Engineer: The target is a YdhG-like domain-containing protein: MSSTFLTVDEYIDSLSGKAKANATIVRKIIKESAPDAEEGIFYNMPGYKLNGPLVYFASYEKHIGFYPTPSGIETFKRELAIYKSAKGSVQFPLSKPMPLKLISKIVKFRVKDNLRLRVSPS

The starting design is a 64-residue minibinder: GYWSEKELKIYEAAEELYQKLLKDPEMKKAFAKKLGLKDGKMTEEELQEAMPDILFDMVEALKQ

Modelled complex:
């Protein structure tokens, strides 16, 4: 059974080399782009909440998995077209530089999307 | 958009589902089959990797 993490610091400390470097900078960009988000561990991976789930990421053998939800994927699908993706997720290969500007854009969009006023069904 | 109270309940349920699947091999095997995984086999890493998209699918199903 793999290690269970209680904090993102613990998660990143468990990594080494390129994986650790990439996870560290992705974390930094997310925190800078969403300074009011609550950072934590969800599904044993780093995640961020701001009025609900915001984004998640995880380091895998050959890629970073990034989960900006379906609205994030759909809104940025042209810029994400070069990456392997699913409805709510995208893979950033460790063999390529992390697209830090794109990640920042997506996270800032997700902040606005989560905080957008909705008509309450009260 | 803005996460409704019902959607936030689904988020909590997905966390609970993840914990149950880690502890119950028979439930994990059945769940893997529903996801279309061959032989009903799913590693803990594969389960972890799938969980955020599972949450998103559950929220989408709520909208139907």
């Amino acid at each position: 059974m793999s290690s269970t993490f209680l904090t993102v610091d613990e998660y990143i400390d468990s990594l080494s080399g390129k994986a650790k470097a990439n996870a560290t900078i992705v974390r930094k960009i997310i925190k800078e782009s969403a300074p009011d988000a609550e950072e934590g561990i969800f599904y044993n991976m780093p995640g961020y909440k701001l009025n609900g789930p915001l984004v998640y990421f995880a380091s895998y053998e050959k890629h970073i998995g990034f989960y900006p939800t379906p609205s994030g994927i759909e809104t940025f699908k042209r810029e994400l077209a070069i990456y392997k993706s699913a409805k709510g997720s995208v893979q950033f290969p460790l063999s390529k530089p992390m697209p830090l500007k794109l990640i920042s854009k997506i996270v800032k969009f997700r902040v606005k999307d989560n905080l957008r006023l909705r008509v309450s069904p009260s | 958009g803005y996460w409704s109270e019902k959607e936030l309940k689904i988020y909590e349920a997905a966390e609970e589902l993840y914990q149950k699947l880690l502890k119950d091999p028979e439930m994990k095997k059945a769940f893997a089959k529903k996801l279309g995984l061959k032989d009903g086999k799913m590693t803990e890493e594969e389960l972890q990797e799938a969980m955020p998209d599972i949450l998103f699918d559950m929220v989408e199903a709520l909208k139907q």

Where does it sit?

Analyst: Its first and third helices cover the target's Y43 loop and a surface including K49, P53, Y56, Y60 and Y67. All structures and binding effects here are computed estimates, untested by experiment.

Engineer: Would I regret ordering the binder with Y to R at position 11 and F to W at position 56?

Analyst: Probably; predicted binding gets worse. Binder Y11 rests against target F42, K49 and P53, while arginine loses that packing and brings a like charge near the lysine. Tryptophan trades target Y67 for P53. Either edit could be responsible, and the start remains the current lead.

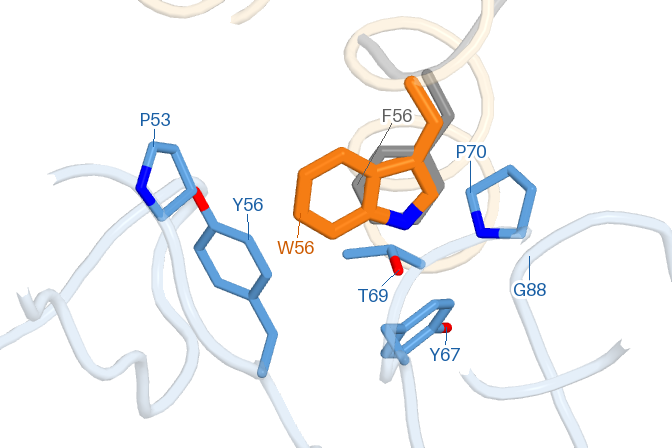
F to W at position 56, old side chain gray and new orange, with target residues including P53 and Y67 in blue. These views use one predicted model apiece and draw its polar contacts as dashes; some don't hold up in repeat predictions, and the text doesn't count them.

Engineer: Does Y to M at position 11 strengthen, weaken or preserve binding?

Analyst: Strengthens, by this estimate. Methionine keeps the contacts with target F42, K49 and P53, and binder L55 gains target P53 and Y56, although the binder's N-terminal end loses hydrogen bonds. A flexible, nonpolar chain may fit this patch better. This becomes the current lead.

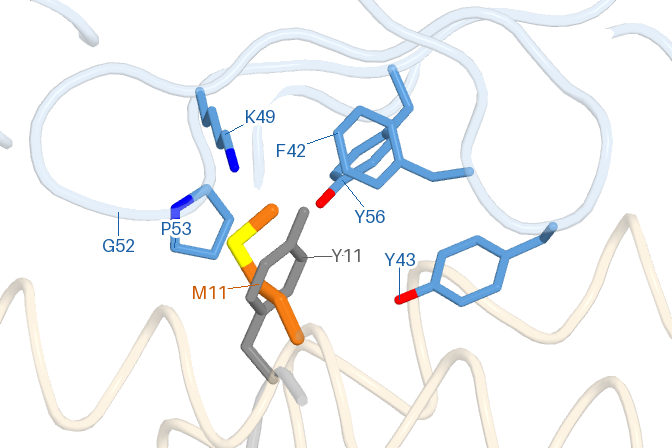
Y to M at position 11, beside target F42, K49 and P53.

Engineer: Would P to L at position 52 with F to Y at position 56 tighten or loosen the grip?

Analyst: Neither, the prediction suggests. Leucine touches the same target residues as proline, while tyrosine replaces packing against target Y67 with a hydrogen bond to its backbone and loses G88. Neither edit is kept.

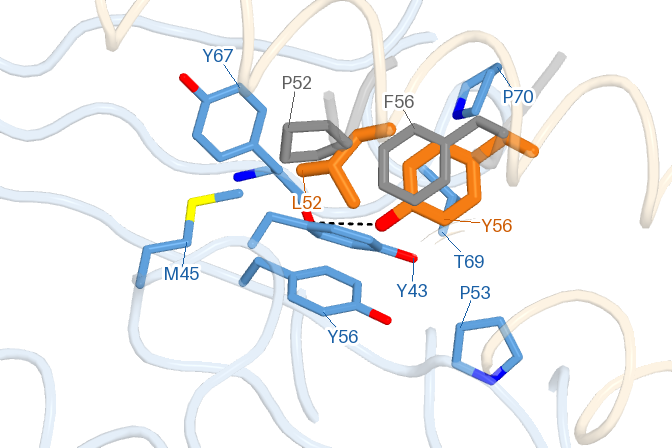
P to L at position 52 and F to Y at position 56, near target Y43, Y56 and Y67.

Engineer: Evaluate L to E at position 8 with E to K at position 49.

Analyst: Predicted affinity increases. Binder E8 forms a salt bridge with target K49, which leucine only lay against. The binder's new lysine keeps target Y60 and Y67 but loses the hydrogen bond to H63. The charge pair plausibly helps, though this step doesn't isolate it. Both edits carry forward.

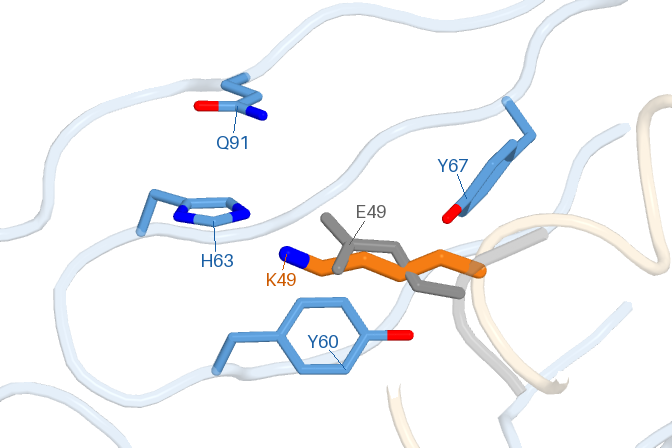
E to K at position 49, near target Y60, H63 and Y67.

Engineer: Is Y to F at position 18 something I'd regret?

Analyst: Probably; modelled binding weakens, so tyrosine stays. The ring still meets target Y43, but the hydrogen bond to that residue's backbone disappears, along with the N44 contact. That points to the hydroxyl as useful.

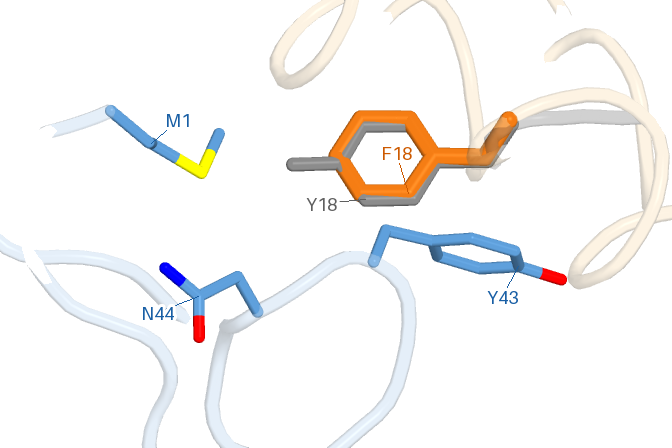
Y to F at position 18, beside target M1, Y43 and N44.

Engineer: What's your best estimate for A to D at position 14?

Analyst: Much weaker binding, by this estimate. Aspartate adds a hydrogen bond to target Y43, but the binder shifts, its E7 losing the salt bridge to target R118 and its Y18 the bond to Y43's backbone. Alanine's snug spot seems ill suited to a larger, polar group. Alanine stays.

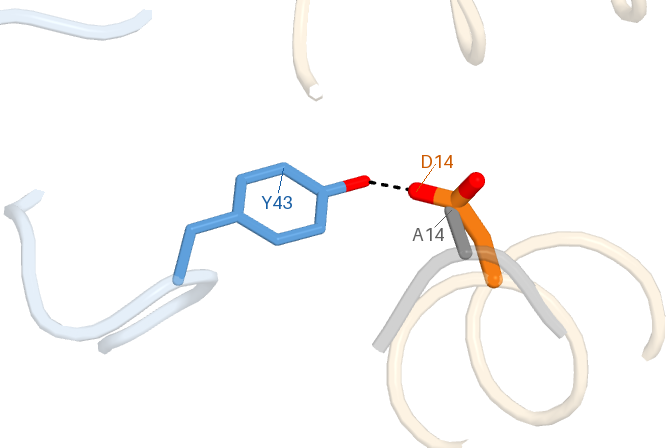
A to D at position 14, against target Y43.

Engineer: Would K to L at position 28 with D to H at position 53 tighten or loosen the grip?

Analyst: Tighten it, as modelled. Aspartate only grazes target G88 and S89 in the current lead; histidine settles against both and hydrogen-bonds to S89, though binder D57 loses its salt bridge to target K87. Position 28 makes no lasting target contact, but could still contribute. Both edits join the current lead.

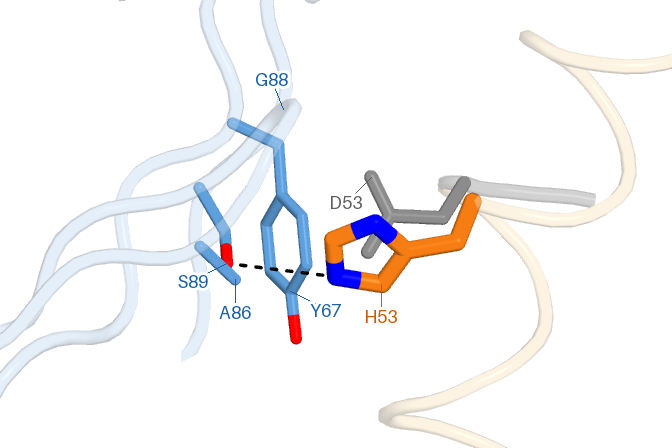
D to H at position 53, near target G88 and S89.

Engineer: Evaluate A to N at position 14 with F to W at position 56.

Analyst: Computed affinity decreases, so neither is kept. Asparagine adds a hydrogen bond to target Y43 and tryptophan one to G88's backbone, but binder K49 loses its backbone bond to target Y67. Extra hydrogen bonds may not repay the added bulk.

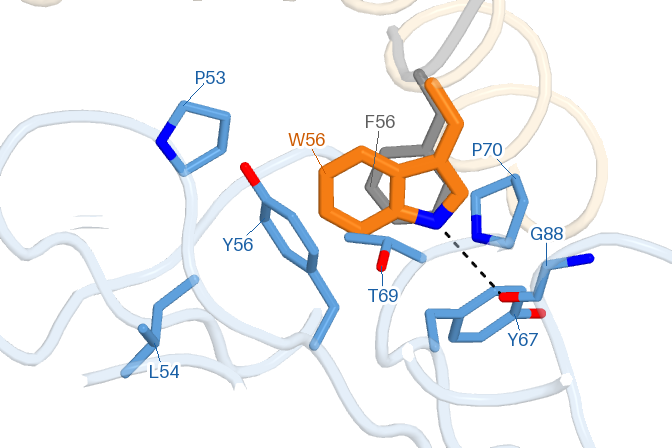
F to W at position 56, near target P53, Y67 and G88.

Engineer: Would I regret S to M at position 4 with F to W at position 56?

Analyst: Probably; binding is predicted to worsen. Methionine leans on target N51, which serine hardly reaches, but tryptophan gives up target Y67 and G88, and binder K49 again loses its backbone bond. The current lead stands.

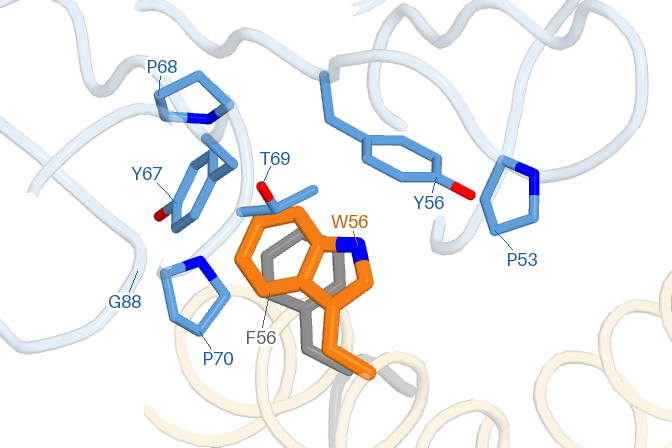
F to W at position 56, near target Y56, T69 and P70.

Engineer: Does F to M at position 56 strengthen, weaken or preserve binding?

Analyst: Weakens, by this estimate. Methionine keeps target T69 and P70 and gains P53, but loses Y56, Y67 and G88. A flat ring probably fits this tyrosine-lined patch better, and phenylalanine stays.

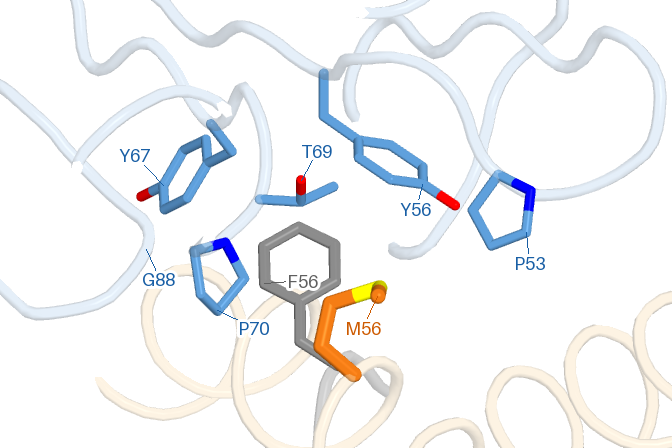
F to M at position 56, near target Y56, Y67 and P70.

Engineer: Would E to K at position 44 with P to F at position 52 tighten or loosen the grip?

Analyst: Loosen it greatly, in the prediction. Lysine reaches target Y60, and phenylalanine adds target F42 and Y56 to proline's contacts. However, binder Y18 and Q48 lose hydrogen bonds to the target backbone at Y43 and N44, perhaps because the ring crowds that loop. Both edits are dropped.

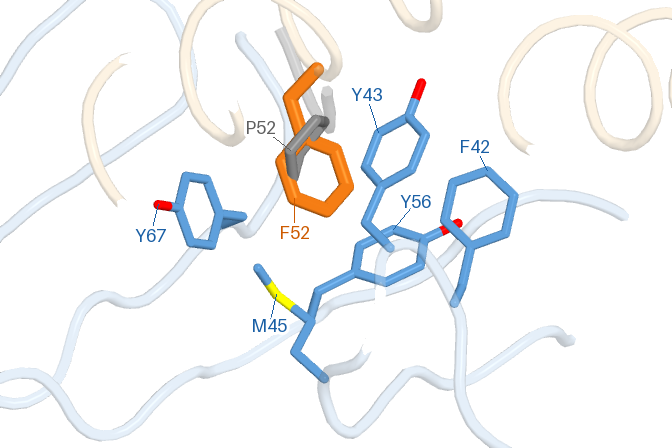
P to F at position 52, among target F42, Y43, M45 and Y56.

Engineer: Evaluate P to L at position 52 alone.

Analyst: Expected affinity decreases, so proline stays. Leucine adds target Y56, but binder Q48 loses its bond to target N44, and binder Q48 and K49 stop packing against target Y60. Leucine's earlier neutral showing came with a partner edit and a different lead, so its cost may depend on its neighbours.

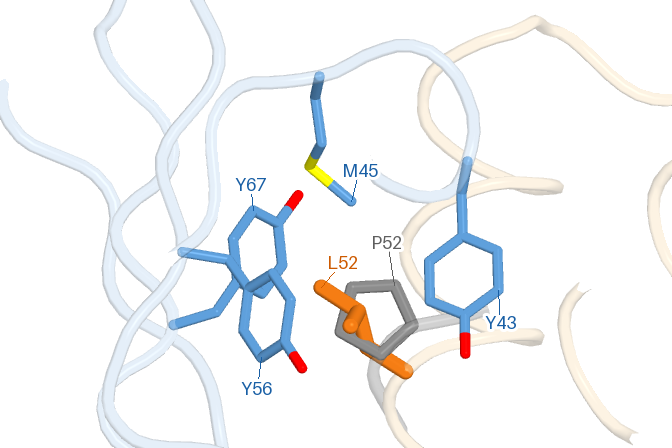
P to L at position 52, among target Y43, M45, Y56 and Y67.

Engineer: Would I regret E to V at position 7 with F to H at position 56?

Analyst: Not really; predicted binding is about unchanged. Yet valine forfeits the salt bridge to target R118, and histidine retains only target P70. The contacts don't explain this tolerance. Neither edit is adopted.

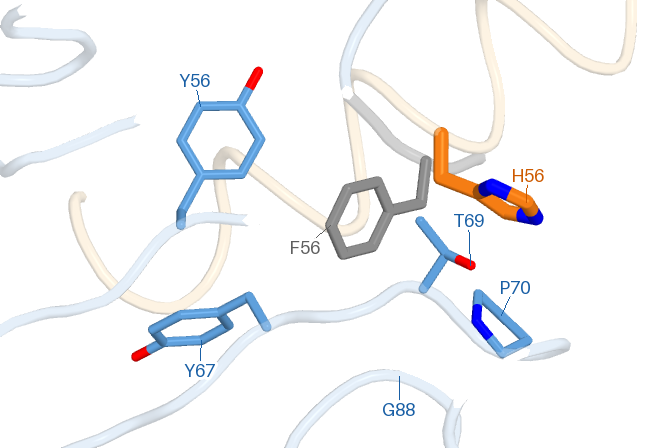
F to H at position 56, near target Y67 and P70.

Engineer: Your best estimate for E to L at position 15 with E to S at position 60?

Analyst: Predicted binding weakens sharply, and both are discarded. The variant can't be placed reliably, so its contacts are unknown. Binder E15 touches target Y43 and bonds to its backbone, whereas binder E60 has no stable target partner. That makes position 15 the likelier cause, without proving it.

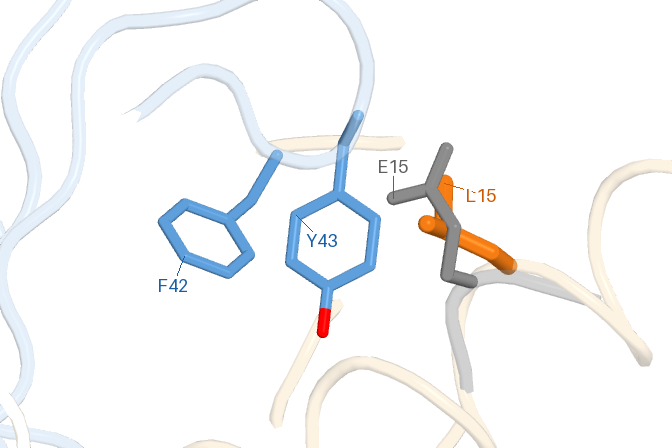
E to L at position 15, overlaid on the current lead's pose beside target F42 and Y43.

Engineer: Would W to S at position 3 with V to M at position 59 tighten or loosen the grip?

Analyst: Neither, going by the model. Serine drops tryptophan's faint contacts around target R118, while methionine firms up valine's light touch on target P53. Both positions look peripheral, and the current lead is unchanged.

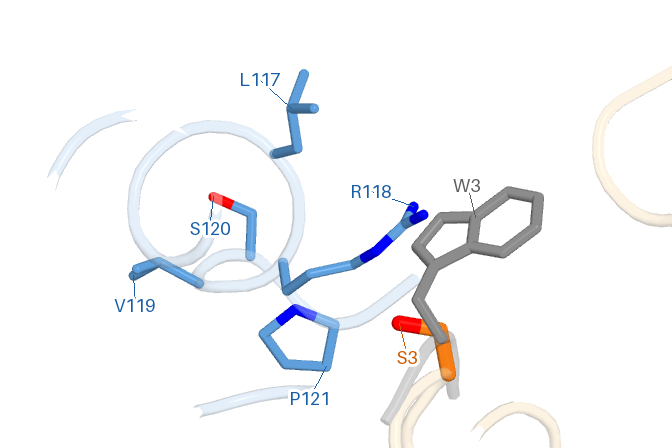
W to S at position 3, near target L117 through P121.

Engineer: Evaluate S to E at position 4 with Y to R at position 18.

Analyst: Computed affinity falls steeply. Glutamate finds no steady partner where serine had only slight ones. Arginine still touches target Y43 but loses the backbone hydrogen bond and N44, while binder Q48 lets go of target Y60. Neither edit is kept.

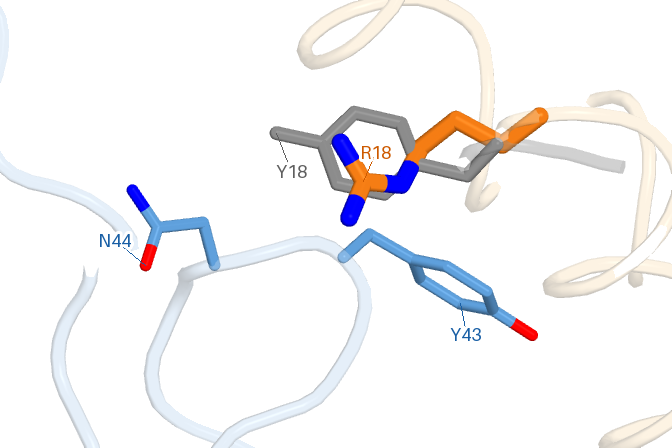
Y to R at position 18, beside target Y43 and N44.

Engineer: Would I regret M to V at position 11 with P to G at position 52?

Analyst: Probably; predicted binding is far worse, with no trustworthy bound arrangement, so both are dropped. Binder M11 covers target F42, K49 and P53, and binder P52 covers target Y43, M45 and Y67. Smaller residues may leave both patches underfilled.

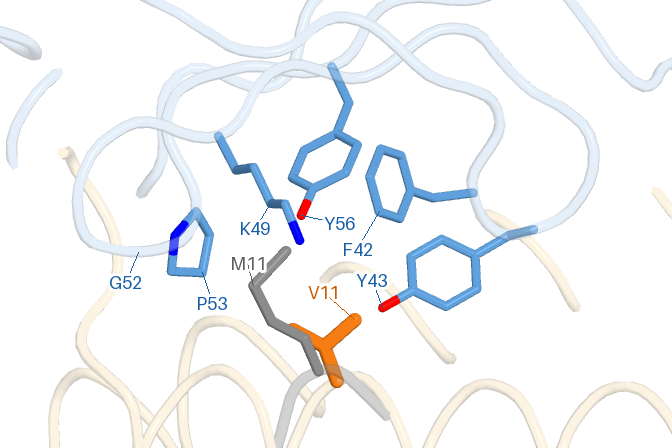
M to V at position 11, overlaid on the current lead's pose near target F42, K49 and P53.

Engineer: Which design comes out best?

Analyst: This one: GYWSEKEEKIMEAAEELYQKLLKDPEMLKAFAKKLGLKDGKMTEEELQKAMPHILFDMVEALKQ

It carries E8, M11, L28, K49 and H53, and is predicted to bind far better than the start, with a confidently modelled interface.

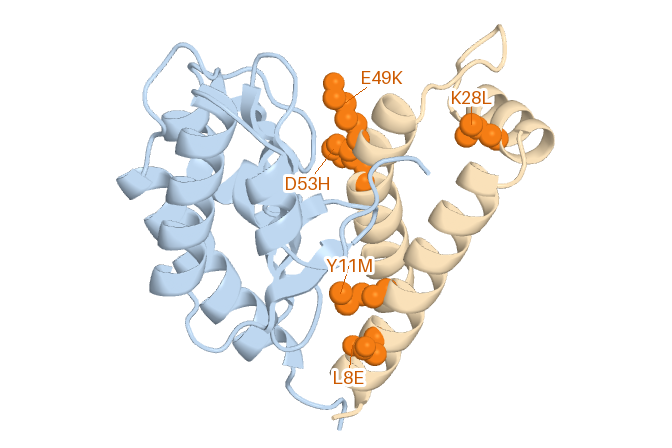
The final complex, target pale blue and binder pale orange, with side chains changed from the start as orange spheres.

Engineer: What does this target want from a binder?

Analyst: The predictions favor surrounding target Y43 with a small A14, a compact P52 and backbone-directed hydrogen bonds from E15, Y18 and Q48, all on the binder. Near target K49, they favor nonpolar methionine at position 11 and, less certainly, glutamate at 8. Phenylalanine at 56 suits the patch around target Y56 and Y67, though tyrosine and histidine are tolerated alongside other edits. Histidine at 53 appears to suit target G88 and S89, again on paired evidence.

They disfavor larger polar residues at binder position 14, replacing tyrosine at 18, and methionine at 56, and no replacement tried for proline at 52 helps. Arginine or valine at 11, leucine at 15 and tryptophan at 56 also warrant caution, though each appears only with a second edit.